Student: The target is phosphoenolpyruvate guanylyltransferase from Rhodococcus: MSAAPAPQQAARAHVLIAVKDLRHAKSRLGPYLSADERATLTLAMVRDTVAAALSSEAVDGVTVITPDPLVASAAADLGAAVFPDRGDDDLNQVLAAASRTVRSGRVVALQGDLPCLTGPELTDALAASRRMRRAVVVDHHGTGTAALIVAADELVPLFGEDSARRHIDSGATALEGIWPGLRLDVDTPDDLAAAVALGPGPATTGVLRSMSRHGSSPCR

The starting design is a 66-residue minibinder: SVEELLEKLKKKSEEEIEDRPELFFEMLEVASSVNNPEEKLELKKGFKKILKEFEKKLEEKKEKKQ

Computed backbone of the complex, before any changes:
């Protein structure tokens, strides 16, 4: 009798991404981009983030938690599941609620504005966390949380101001890998310029090219 | 070199580029020609400086129009 175990698919992670209403997204870009440009760019970053997460060999699925019908449609088109959010719910509460529906052994609460994220980066971060009950990937500013990685029944997220410190104080281990795309959440114009230098995914790239042609096209 | 690319972009941002989406587009074009991670880091630093100067220019231009 052969008892060769199945591949370690049961050790894979499920990714949860909470995305707010696009009309309120990226307010720090407001003086720099129009409301339509911010919404379009935010949606593109979500598309690139979701696609990258789905491409990770360590990920068995992605669920997007959102009140926004455009985000929900984009997530579904990419093959992610959608978990409803009424828009008034606390971010941490909706992440915890969605995690209770997950059957994977591990869960990643991941930022949705990582346009430079790659599947290999996420695979590597998951591998680096495998012996830890709670792990955090600190964002490129050093104060926020790009990803919180936990055993599925232990997601108690503390996103918000200074969340890196709060997650570490709660017992999460800060991972030390060099993951420039995974750590680069885009909130400010400086962040966007950094993402452009690093190389964003195709949806974000396409929107940036489209905005220049559309916004600067003169009458002929 | 990255220095030459950044100097060309800086000059464009001062003389030709009128708005922020156009600046990001031009940054994207510069970045597309660079594949080396160390050079990308150099681009990141240069882009930050160029953006800062461009924002200052736009703010000064806006204040004068009042």

Where do they meet?

Tutor: The binder's second and third helices cover a largely nonpolar target surface spanning Pro189 to Ser212, along with the target's Tyr32. The target's Asp190 and Arg209 add charges. All structures and outcomes here are computed predictions, not experimental measurements.

Student: What comes of changing the binder's aspartate 19 to leucine and arginine 20 to asparagine?

Tutor: The design ranks about level with the start, which remains the baseline, our best so far. Leu19 settles against the target's Pro31 and Tyr32, but Arg20's hydrogen bond to that proline's backbone disappears. Gain and loss may cancel.

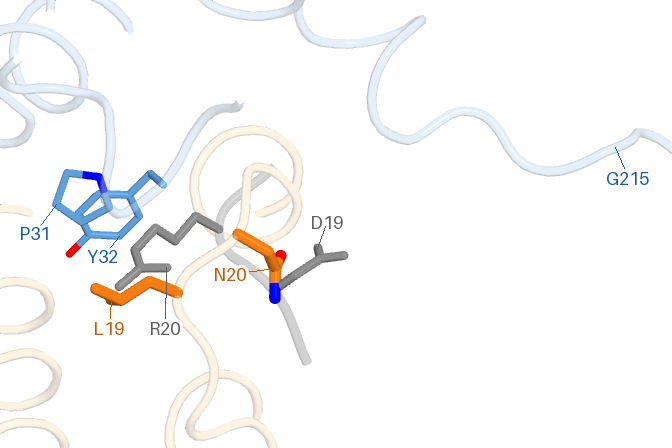
Aspartate 19 to leucine and arginine 20 to asparagine, with old side chains gray, new ones orange, and target Pro31, Tyr32 and Gly215 blue. Here and below, any dashes link polar atoms that lie close in one sampled model; the discussion ignores those that don't recur across predictions.

Student: And aspartate 19 to serine with glutamate 29 to tyrosine?

Tutor: That scores far below the baseline. Binder position 29 trades a salt bridge with target Arg209 for contact with target Ser217, while Ser19 has no lasting partner. Neither change can be blamed separately.

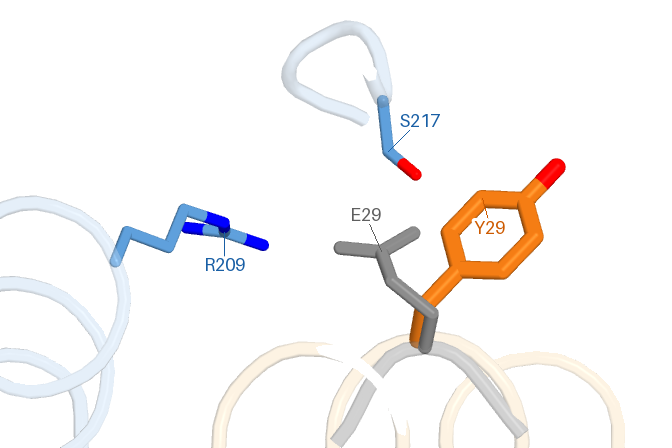
Glutamate 29 to tyrosine, beside target Arg209 and Ser217.

Student: What about glutamate 22 to leucine, phenylalanine 24 to methionine and lysine 48 to asparagine?

Tutor: It ranks much lower. Met24 reaches the target's Tyr32 and Val196 but leaves its Pro189, and Asn48 only grazes target Asp190. The binder's Pro21, Phe25 and Leu28 also lose contacts, suggesting a less well seated helix.

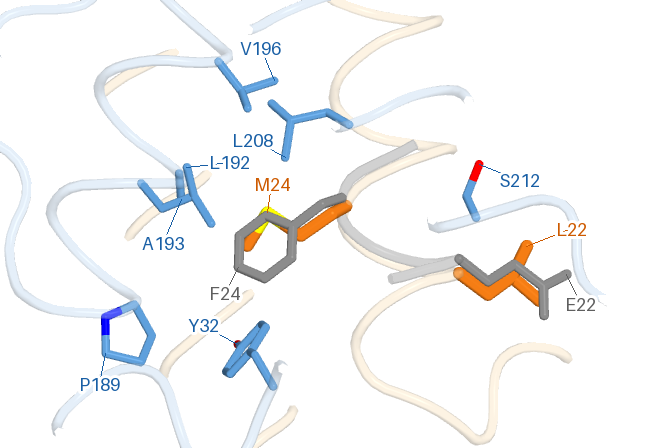
Phenylalanine 24 to methionine and glutamate 22 to leucine, near target Pro189, Leu192 and Ser212.

Student: Leucine 28 to methionine and lysine 40 to arginine?

Tutor: The predicted effect is strongly negative. Met28 exchanges the target's Pro200 and Arg209 for its Leu208, while Arg40 keeps the hydrogen bond to target Leu198's backbone. These shifts don't readily explain so large a drop.

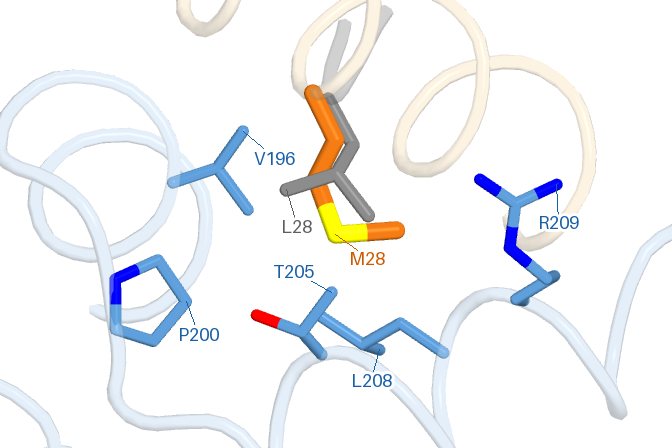
Leucine 28 to methionine, among target Val196, Pro200 and Leu208.

Student: How about phenylalanine 24 to tyrosine, proline 37 to leucine and lysine 48 to isoleucine?

Tutor: This ranks higher, and all three changes enter the baseline. Tyr24 keeps a ring against target Leu192 and Ala193, and its hydroxyl allows a hydrogen bond to target Pro189's backbone. Leu37 gains nonpolar contact with target Pro180, and Ile48 rests on target Asp190 as lysine did. Any of them could contribute.

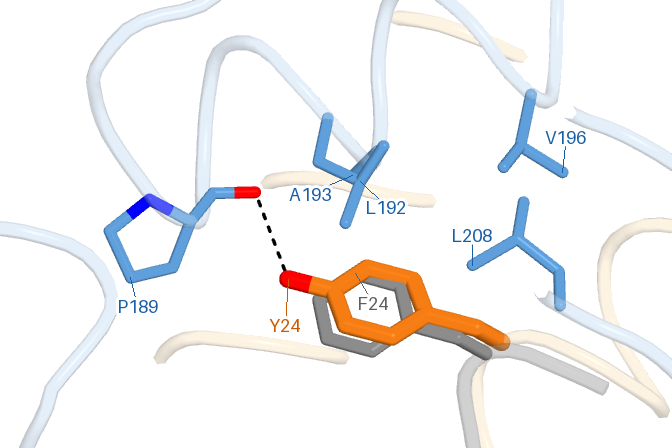
Phenylalanine 24 to tyrosine, beside target Pro189, Leu192 and Ala193.

Student: From there, proline 21 to threonine, with glutamates 55 and 59 to phenylalanine?

Tutor: The design scores below the baseline. Phe55 lies against target Tyr32, but Glu59's hydrogen bond to that residue is gone. Thr21 also lacks proline's contact with target Leu33, so the losses may outweigh the added ring contact.

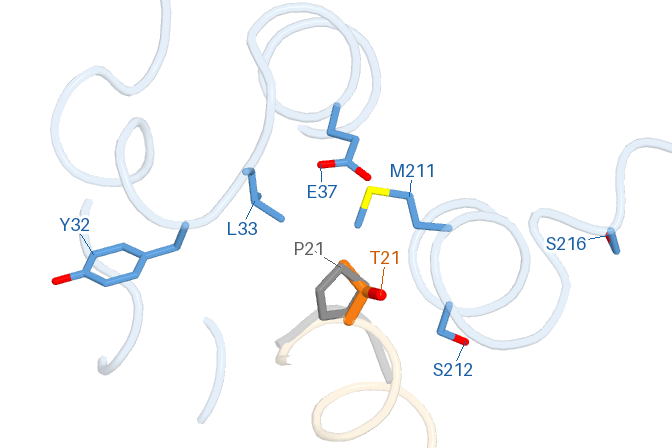
Proline 21 to threonine, near target Leu33 and Met211.

Student: What do lysine 40 to isoleucine, phenylalanine 47 to tyrosine and glutamate 59 to alanine do?

Tutor: They make binding much less likely, by the model. The Ile40 and Ala59 side chains cannot form hydrogen bonds, and those to target Leu198 and Tyr32 vanish. Tyr47 brings a hydroxyl toward the target's nonpolar Ala193, Val196 and Ala197, another possible cost.

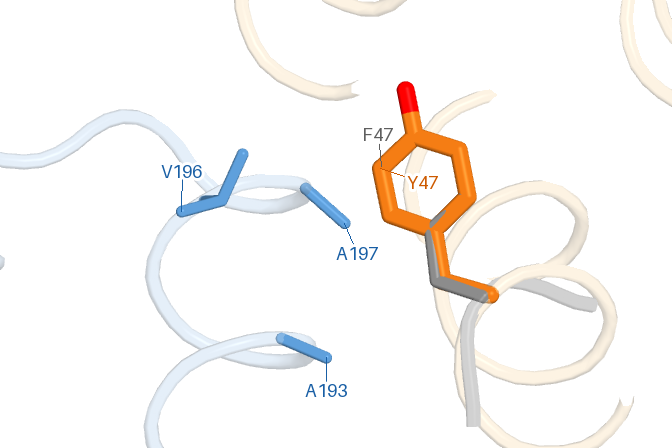
Phenylalanine 47 to tyrosine, against target Ala193, Val196 and Ala197.

Student: And serine 1 to glycine with arginine 20 to isoleucine?

Tutor: The predicted effect is positive, so both join the baseline. Ile20 stays on target Tyr32, giving up arginine's contact with target Pro189 and hydrogen bond to target Leu29's backbone. A compact nonpolar group may suit that ring, though the trial cannot exclude a contribution from Gly1, which has no stable target contact.

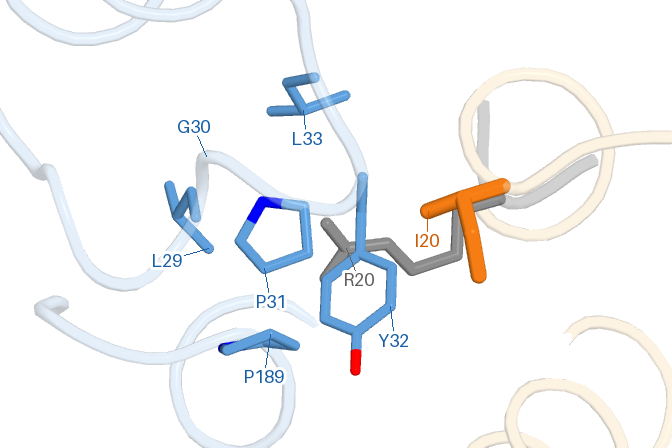
Arginine 20 to isoleucine, near target Leu29, Tyr32 and Pro189.

Student: Proline 21 to valine, phenylalanine 25 to valine and lysine 44 to alanine?

Tutor: The ranking hardly moves, and the baseline stays. Val21 keeps target Met211, Val25 keeps target Arg209, and Ala44 still meets target Ala194. In this combination, smaller side chains at 25 and 44 seem sufficient.

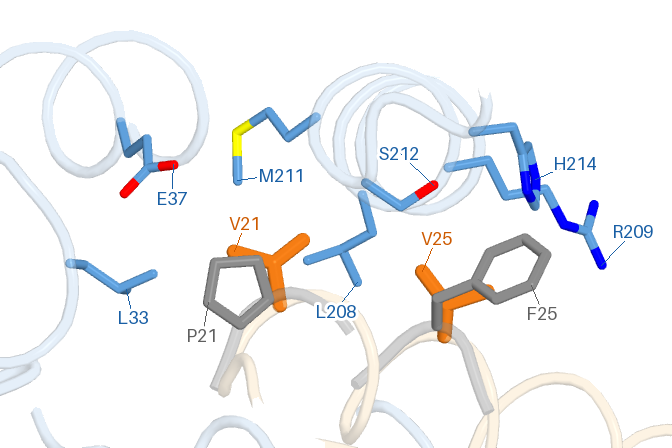
Proline 21 and phenylalanine 25 to valine, near target Leu208, Arg209 and Met211.

Student: What if proline 21 to valine comes with glutamate 29 to aspartate?

Tutor: That ranks far lower. In the baseline, Pro21 touches target Leu33 and Met211, and Glu29 pairs with target Arg209. The variant cannot be placed reliably, so its contacts are unknown.

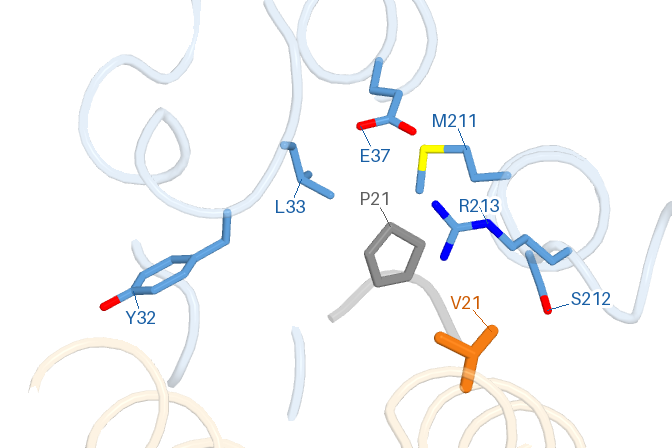
Proline 21 to valine, overlaid on the baseline pose near target Leu33 and Met211.

Student: Tyrosine 24 to asparagine and phenylalanine 47 to tyrosine?

Tutor: The pair scores far below the baseline. Asn24 touches target Val196 but loses the backbone hydrogen bond and the ring's contacts with target Leu192, Ala193 and Leu208. It is probably too small and polar here, although Tyr47 again faces nonpolar target residues and may share the blame.

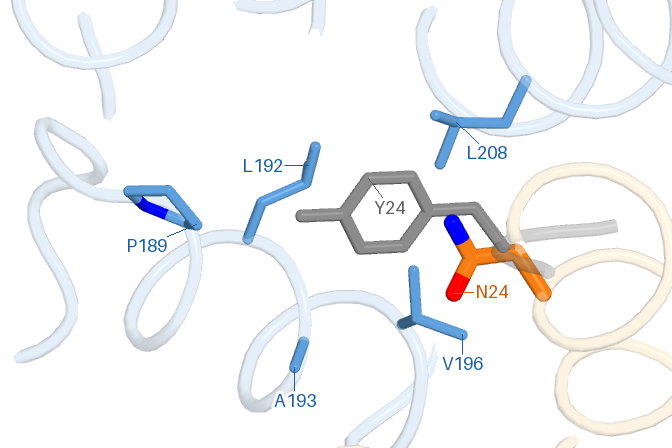
Tyrosine 24 to asparagine, among target Pro189, Leu192 and Val196.

Student: How do glutamate 55 to glutamine and lysine 64 to glutamate fare?

Tutor: The predicted effect is about neutral, so neither is kept. Gln55 leans on target Tyr32 as glutamate did, and position 64 stays off the interface. New salt bridges from binder Glu18 and Glu22 to target Arg213 bring no evident benefit.

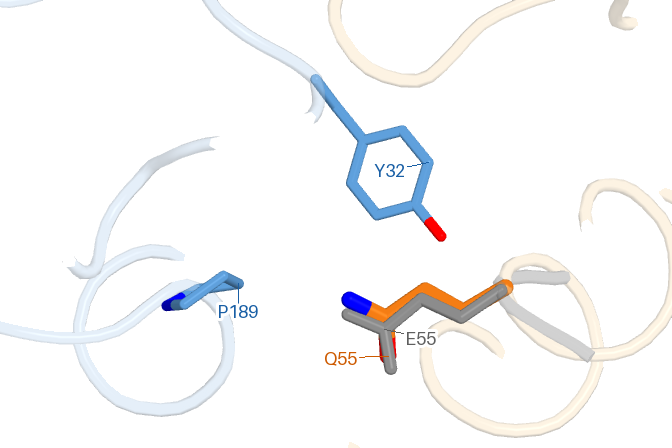
Glutamate 55 to glutamine, beside target Tyr32 and Pro189.

Student: And proline 21 to valine, glutamate 22 to aspartate and phenylalanine 25 to valine?

Tutor: By the model, this is much less likely to bind. No dependable pose emerges, and the original Glu22 only brushes target Ser212, so contacts don't explain why the same valines are tolerated alongside Ala44.

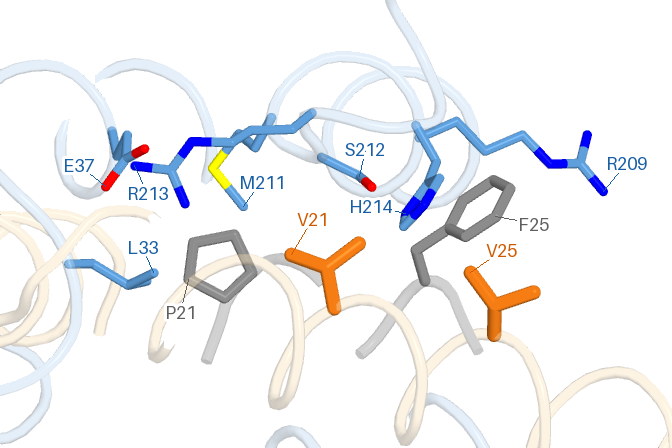
Phenylalanine 25 and proline 21 to valine, overlaid on the baseline pose near target Arg209, Met211 and Ser212.

Student: Proline 21 to valine with asparagine 35 to serine?

Tutor: It ranks much lower, and its placement is uncertain. The binder's Asn35 sits in a loop without a steady target partner, so suspicion falls on losing the rigid Pro21, though the loop change could matter too.

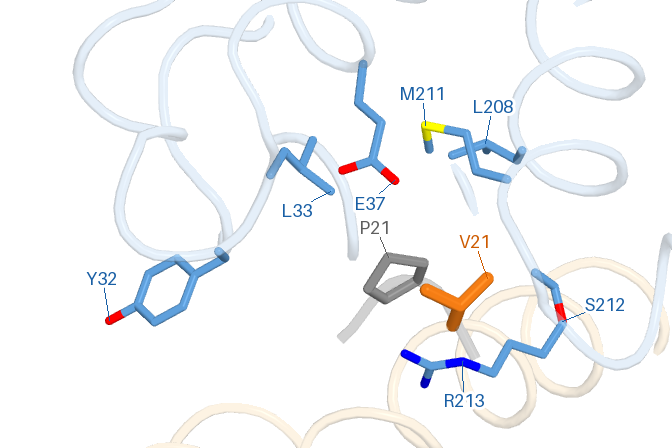
Proline 21 to valine, superimposed on the baseline pose beside target Leu33, Leu208 and Met211.

Student: What about glutamate 18 to aspartate, glutamate 26 to alanine and glutamate 29 to aspartate?

Tutor: That scores level with the baseline, which stands. Binder positions 18 and 26 have no regular target contact before or after. The shorter Asp29 loses the salt bridge to target Arg209, suggesting that it is dispensable and that its loss alone doesn't explain the earlier drops.

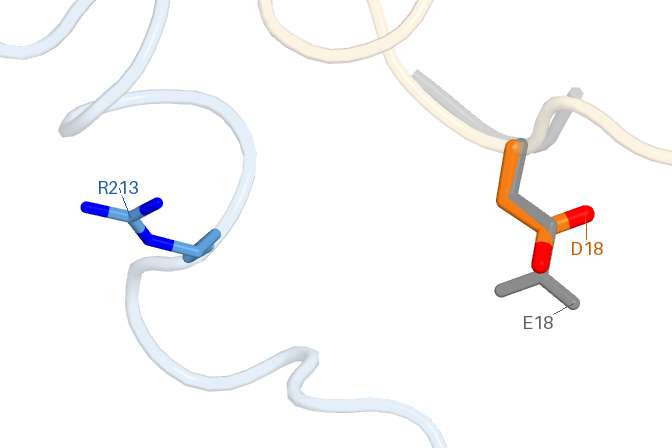
Glutamate 18 to aspartate, with target Arg213.

Student: Leucine 28 to tyrosine and glutamate 55 to serine?

Tutor: The rank is essentially unchanged, and neither is carried forward. Tyr28 leaves the target's Val196 and Pro200 for its Thr205 and Arg209, retaining its Leu208. Ser55 hydrogen-bonds to target Tyr32, while binder Glu29 loses its salt bridge. There seems to be room for a ring at 28.

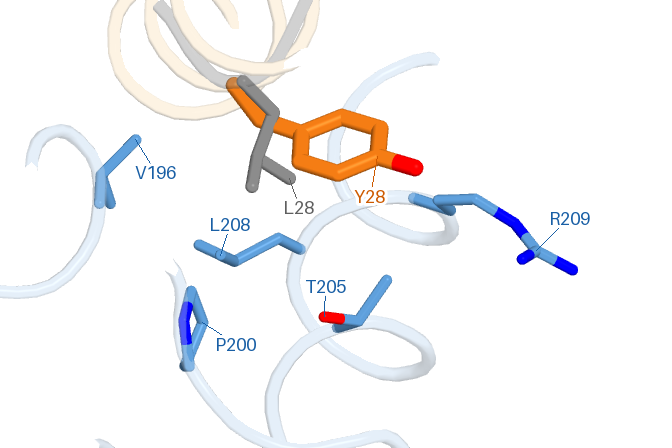
Leucine 28 to tyrosine, among target Val196, Thr205, Leu208 and Arg209.

Student: Which design comes out best overall?

Tutor: The one carrying Gly1, Ile20, Tyr24, Leu37 and Ile48, which ranks far higher than the start and has a confidently predicted interface: GVEELLEKLKKKSEEEIEDIPELYFEMLEVASSVNNLEEKLELKKGFIKILKEFEKKLEEKKEKKQ

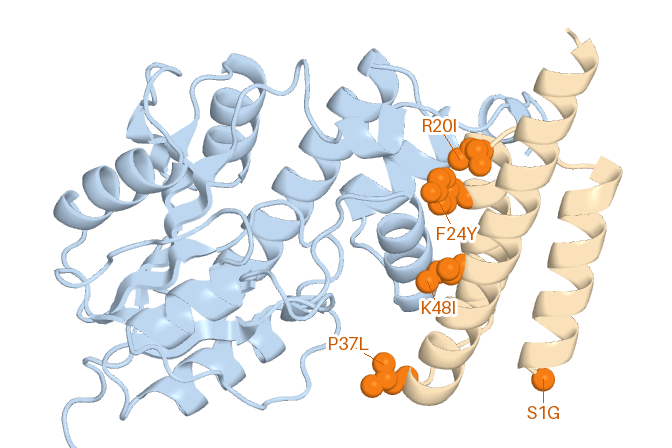
The final complex, with the target pale blue, the binder pale orange and side chains that differ from the start as orange spheres.

Student: So what does this target want from a binder?

Tutor: The predictions favor nonpolar packing supported by hydrogen bonds to the target's backbone, though the changes come in groups, so individual roles are inferences. At the center, they favor tyrosine at binder position 24, covering target Leu192, Ala193 and Leu208 while bonding to target Pro189. The binder's Leu28 and Phe47 cover target Val196, and its Lys40 bonds to target Leu198.

Around these, the favored design sets nonpolar Ile20, Pro21, Leu37 and Ile48 against the target's Tyr32, Met211, Pro180 and Asp190, respectively. Binder position 55 accepts several polar side chains, and the salt bridge from 29 appears optional.

The predictions argue against combinations that remove the binder's ring at 24, add a hydroxyl at 47 or replace Lys40. Replacing Pro21 is also risky, with only one tested combination holding its rank.